Nanobody mutants against an HTH arsR-type domain-containing protein

Target, an HTH arsR-type domain-containing protein from Pseudomonadota: MEFYVDIDLASTGFAAVGSSPRLQVLTLLVRSGEAGLTTGDIQQKLGIPASTLTHHLKHLADGNIIKQVKQGRAVFNIANYDHLHALADFLLNECCVDALPETEV

Starting nanobody, numbered sequentially along its chain: ELQLVESGGGLVQAGGSLTVSCAASGFSIEVATMGWSRQAPGKERELVAAINSVGQTAMADTVKGRFTISRDNAKNTLYLQMNSLKPEDTAMYYCAKAMYRGGIRVDYWGQGTQVTVSG

Modelled complex:
Amino acid sequence: MEFYVDIDLASTGFAAVGSSPRLQVLTLLVRSGEAGLTTGDIQQKLGIPASTLTHHLKHLADGNIIKQVKQGRAVFNIANYDHLHALADFLLNECCVDALPETEV
Amino acid sequence: ELQLVESGGGLVQAGGSLTVSCAASGFSIEVATMGWSRQAPGKERELVAAINSVGQTAMADTVKGRFTISRDNAKNTLYLQMNSLKPEDTAMYYCAKAMYRGGIRVDYWGQGTQVTVSG
């Protein structure tokens, strides 16, 4: 039993991380673990304007790269580790498949 | 503290339907791979359904088309809808928290809820 990441789902995920500012946000969240960080925590650590950070987080969430989870009155931003692994597997599972020798006639 | 509490099991006639639930605490099911495993008497535990953090679902061939996995992220609750039940579906059903790391690896099980299909 396995989950399949098709090219459209993969493309959406890679597009979401395809900028330096969004990768900086993601790297911080990946390092924080399953507890994640609040938007205020991220802003304090990166020193970027709140409106810019909110835009980055929305773009990452729309790509399934992070989840935004309510816990009481706080909203936590959490890296989607399982999906990040699935995206990596998507690329690595395509390694060299067409370069394998064919059986001769 | 991480907890998975299953409920909704019981006795049902063959061909009938039943929904089992799993209330999760200590983590958000939204960011996890979740699943249902079952163990029939004298058999090994088998994963029958899973849902990942992006909402994709997967089913074992033995239940495909009859069972549906779903979740309610606001209630932090996982569901298994079982239709067209057969006597061979009789088992203890366990909620499972898993990780997807090149495959599904279960880290935690609940206590289980018994489903018995007569006929």

Every structure and binding outcome here is a computational prediction, not a measurement.

1. Q: Could you say whether V54->P/Y100->M is favourable for binding? A: No, it is predicted to be very unfavourable. Originally, V54 touches target N64 and H83, while Y100 lies against target F3, D82 and A86. The mutant has no reliable binding mode, perhaps because proline distorts CDR2 or methionine cannot replace the aromatic ring.

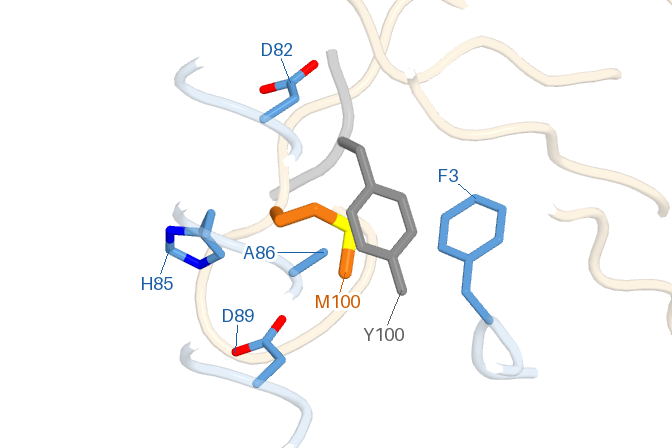
Y100->M near target F3, D82 and A86, with the old side chain gray, the new one orange and target residues blue. In every panel, a dashed line is a polar contact in that particular model; the text goes by what most predictions agree on, which may be fewer bonds.

2. Q: Good or bad for binding: V54->W/Y100->R? A: Very bad, as modelled. The nanobody again finds no dependable placement. Tryptophan may crowd target N64 and H83, and arginine may suit target F3 less well than tyrosine does, but neither substitution is tested alone.

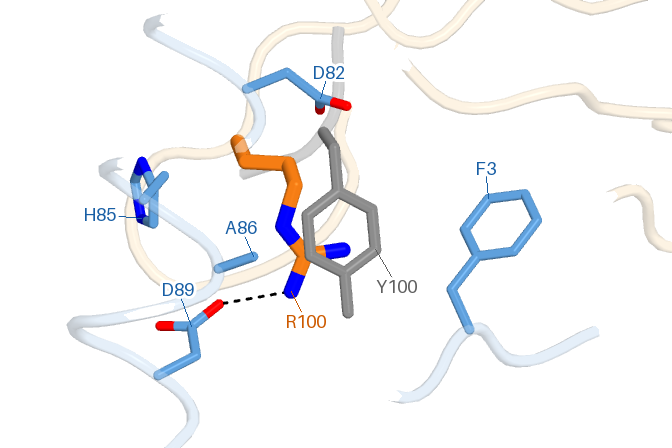
Y100->R beside target F3, D82 and A86.

3. Q: What does A32->R/A58->R do to the interaction? A: Nothing notable; the predicted interaction holds. R32 forms a salt bridge with target E34. R58 keeps alanine's contacts with target M1 and F3 and adds a hydrogen bond to the target's E2 backbone. However, binder R101 loses its salt bridge to target D82, possibly cancelling the gains. Neither substitution is kept.

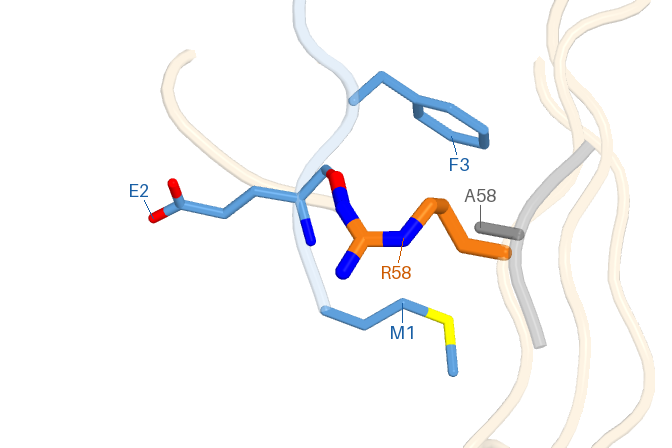
A58->R alongside target M1, E2 and F3.

4. Q: Is T57->D/A98->Y a gain, a loss or neutral for binding? A: A large predicted loss. T57 only grazes target F3, as A98 does target D82, yet no convincing complex remains. Such light contacts do not explain the result.

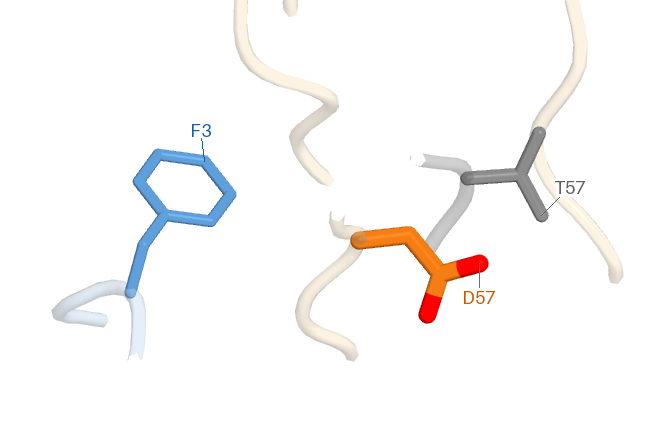
T57->D with target F3.

5. Q: Would A58->Q/M99->R help or hurt the interaction? A: Help, the prediction says. Q58 retains contact with target M1 and F3 and reaches target E2, hydrogen-bonding to its backbone, a natural partner for an amide. Position 99 hardly meets target D82 before or after. Binder Q56 also gains contact with target F3, and binder Y100 with target E2. The contacts hint at glutamine, but the substitutions are not separated, and both enter the parent sequence.

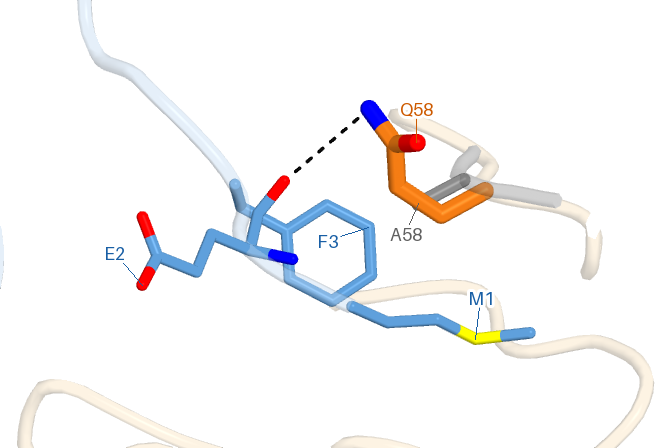
A58->Q next to target M1, E2 and F3.

6. Q: May I ask whether S53->T is a favourable change? A: Yes, it is computed to be favourable. Threonine preserves serine's hydrogen bonds to target K67 and N80 and also rests against target D82. Its extra methyl group probably fills a little space without sacrificing the hydroxyl. T53 joins the parent sequence.

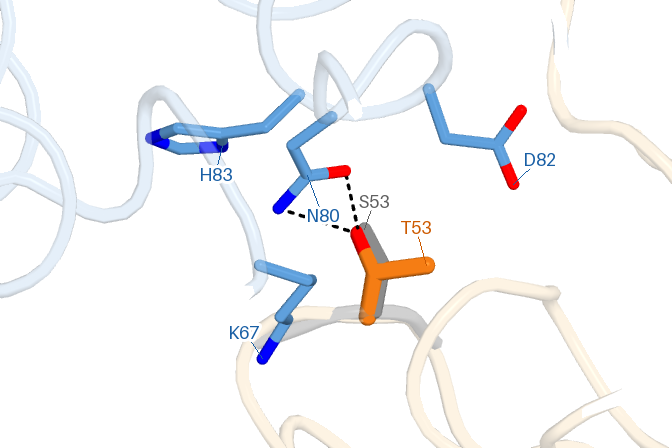
S53->T among target K67, N80, D82 and H83.

7. Q: Good or bad for binding: N52->R/I104->L? A: Bad, by a wide predicted margin. In the parent sequence, N52 and I104 both touch target F3, and I104 also meets target M1. The mutant cannot be placed with confidence. Arginine may be too long for this spot, though leucine's different branching could also matter.

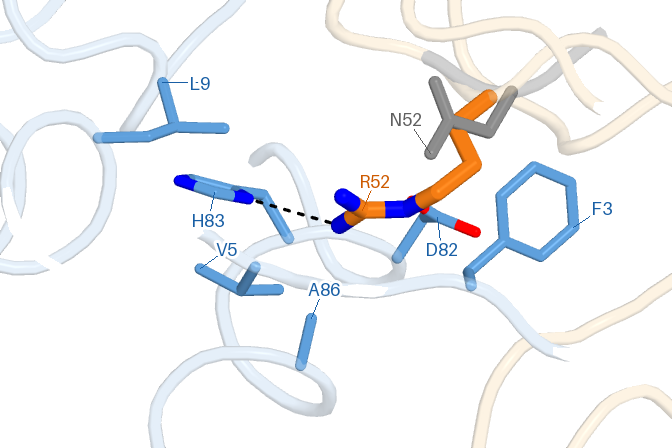
N52->R near target F3, L9, D82 and H83.

8. Q: What does S28->G/A50->L do to the interaction? A: Little; modelled binding stays about level. Glycine gives up most of the contact with target V69. Leucine keeps contact with target F3 and reaches target M1, but binder L47 lets go of that methionine, and binder T33 and Y100 lose contacts with target D82. This looks like an even trade, and the parent sequence stands.

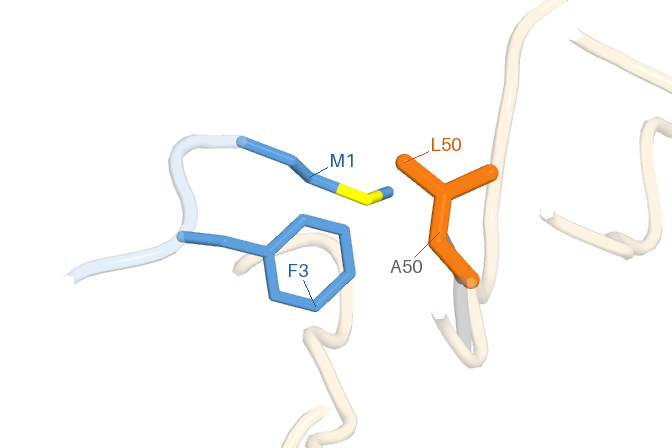
A50->L beside target M1 and F3.

9. Q: Gain, loss or neutral for binding: V31->D/A50->G? A: A severe computed loss, with no trustworthy complex. V31 originally leans on target K67, and A50 on target F3. Aspartate might seem a match for lysine, but valine may supply needed nonpolar contact, while glycine removes the methyl group facing the aromatic ring. Either could be responsible.

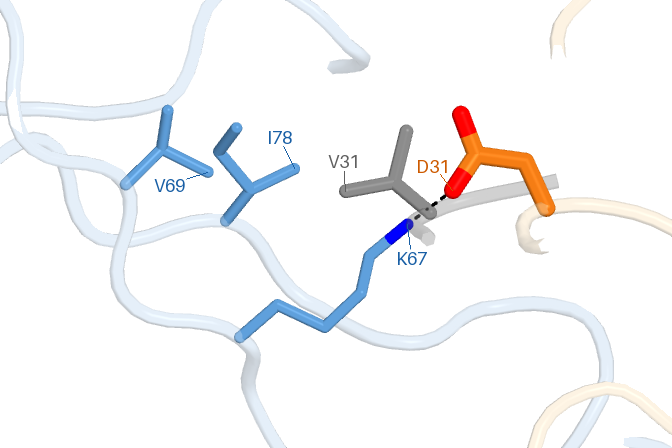
V31->D with target K67, V69 and I78.

10. Q: Would N52->Q/T53->Q help or hurt the interaction? A: It is expected to hurt badly. N52 sits against target F3, and T53 hydrogen-bonds to target K67 and N80. Lengthening both leaves no settled binding mode, suggesting that this stretch of CDR2 has little spare room.

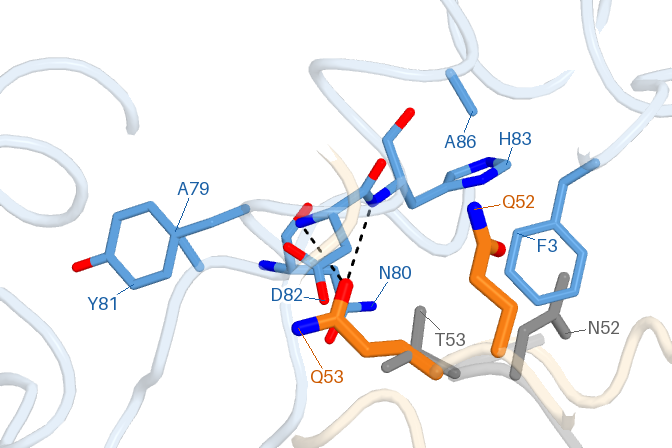
N52->Q/T53->Q amid target F3, N80, D82 and H83.

11. Q: Could you tell me whether R99->P/G102->R is favourable? A: No, it is strongly unfavourable in the prediction. R99 only brushes target D82, and G102 target E2 and D89, yet the mutant has no reliable placement. Adding a rigid proline or removing a flexible glycine may reshape CDR3 around binder Y100 and R101.

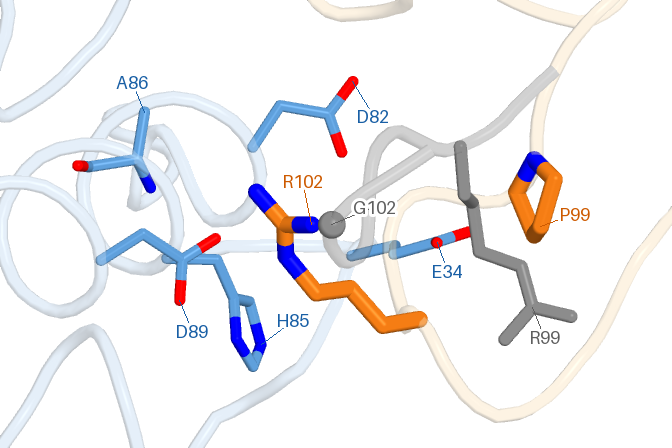
R99->P/G102->R laid onto the parent sequence's pose, near target E34, D82, H85 and D89.

12. Q: Good or bad for binding: N52->W/K97->Y? A: Predicted to be very bad, with no credible docking. Tryptophan may be too bulky where asparagine meets target F3. K97 has no consistent target contact, so any harm there is probably indirect.

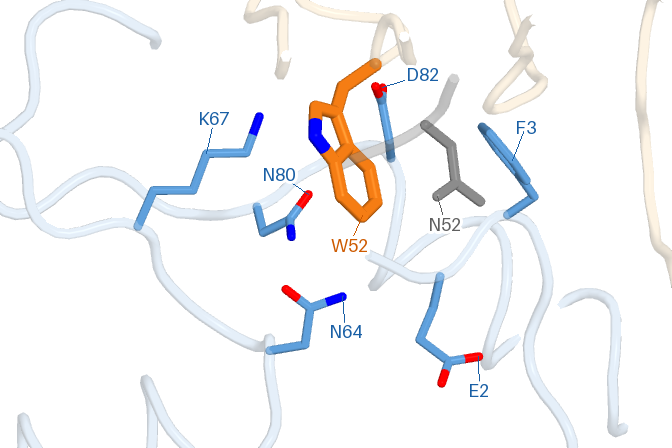
N52->W with target F3, N64, N80 and D82.

13. Q: What does N52->Q alone do to the interaction? A: It greatly loosens the predicted interaction. Glutamine keeps the amide and adds just one methylene, yet the complex becomes uncertain. The fit beside target F3 seems to demand a short side chain, and this substitution could by itself account for mutant 10.

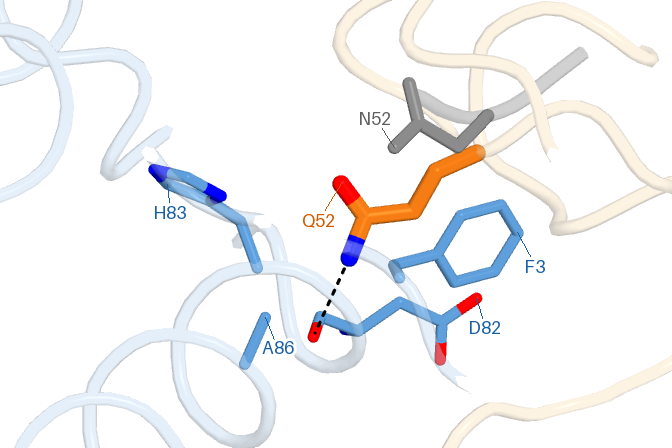
N52->Q near target F3, D82, H83 and A86.

14. Q: How would you label S28->G/A98->K: gain, loss or neutral? A: A large loss in modelled binding, leaving no dependable arrangement. In the parent sequence, S28 touches target V69 and A98 scarcely reaches target D82. Since mutant 8 tolerates G28, lysine is the likelier cause. Mutant 4 also enlarges A98, so this position may need to stay small.

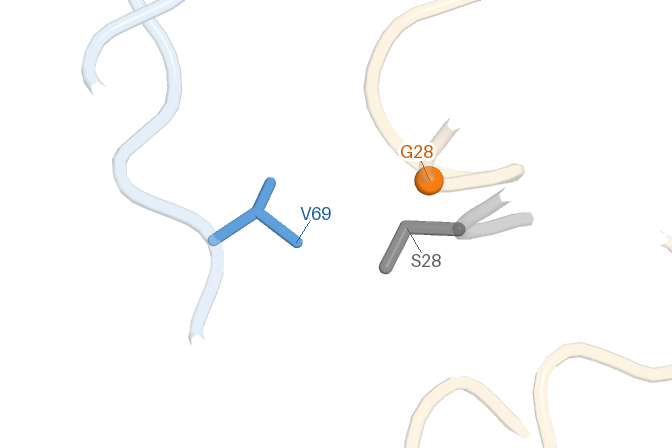
S28->G beside target V69.

15. Q: Would T53->N help or hurt the interaction? A: Hurt, and heavily, by prediction. Asparagine keeps the hydrogen bonds to target K67 and N80 but loses threonine's packing against target D82. A like-charge approach between binder R71 and target K67 also disappears, which should be welcome. Threonine's shape may matter, but the contacts do not fully explain so large a drop.

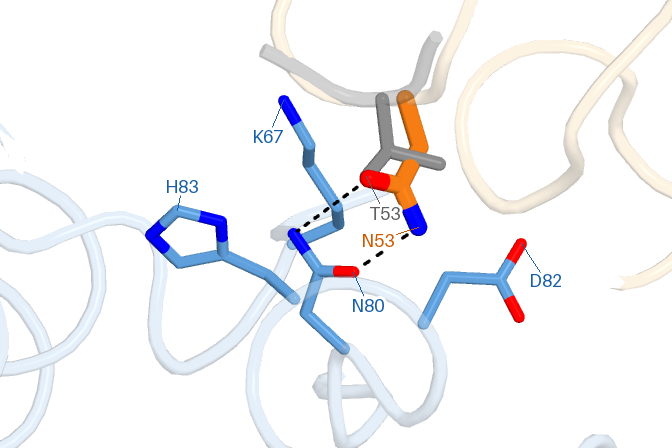
T53->N among target K67, N80, D82 and H83.

16. Q: Would you say S28->P/I104->L is favourable for binding? A: Yes, it is predicted to be favourable. Proline maintains the contact with target V69, and binder V31 now reaches target I78, perhaps because CDR1 stiffens. Leucine gives up isoleucine's contacts with target M1 and F3, and some contacts with target D82 and H85 vanish, so the gain is only partly explained. Both substitutions enter the parent sequence, and the tolerance of L104 points to R52 as the problem in mutant 7.

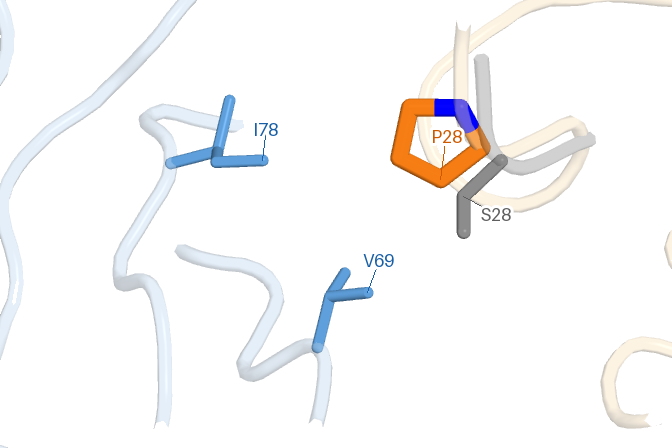
S28->P next to target V69 and I78.

17. Q: Good or bad for binding: R101->S? A: Bad, as computed. Serine still touches target H85 but cannot form arginine's salt bridge with target D82. Binder Y100 regains packing on that aspartate, apparently too little to replace the charge pairing, so R101 stays.

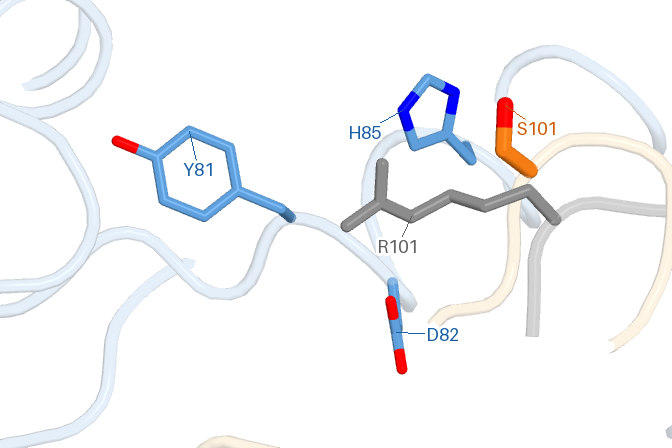
R101->S near target Y81, D82 and H85.

The best design is mutant 16, which carries S28->P/S53->T/A58->Q/M99->R/I104->L. Its interface is confidently modelled, and it is predicted to bind far better than the starting nanobody.

Final sequence: ELQLVESGGGLVQAGGSLTVSCAASGFPIEVATMGWSRQAPGKERELVAAINTVGQTQMADTVKGRFTISRDNAKNTLYLQMNSLKPEDTAMYYCAKARYRGGLRVDYWGQGTQVTVSG

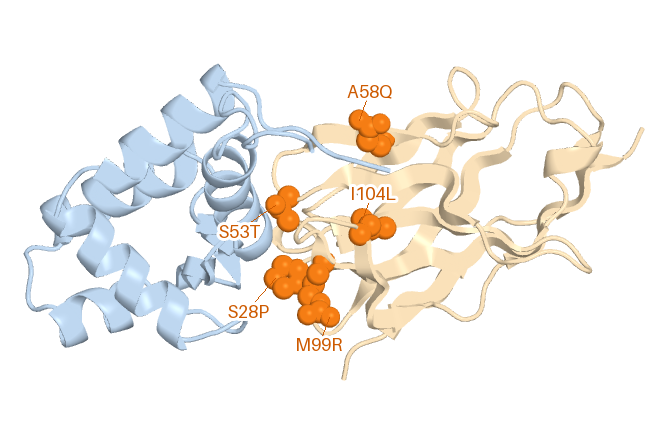
The final complex, with the target pale blue, the binder pale orange and side chains that differ from the start as orange spheres.

The predictions favour a binder that grips both the target's N-terminal loop, especially F3, and its surface around K67, N80 and D82. CDR2 supplies much of this grip. Position 52 prefers a compact asparagine against target F3, and position 53 prefers threonine, which combines hydrogen bonding with packing. Nonpolar V54 covers target N64 and H83, while the amides of Q56 and Q58 bond to the target's N-terminal backbone.

In CDR3, the favoured design keeps aromatic Y100 against target F3 and positively charged R101 paired with target D82. In CDR1, P28 and V31 offer nonpolar surface to the target's strands. P28, Q58, R99 and L104 are supported only as members of pairs.

The predictions argue most directly against lengthening binder residue 52, putting asparagine at 53 or removing the charge at 101. Paired substitutions also suggest caution about enlarging A98, replacing V54 or Y100, combining D31 with G50, or restricting the CDR3 backbone at 99 and 102.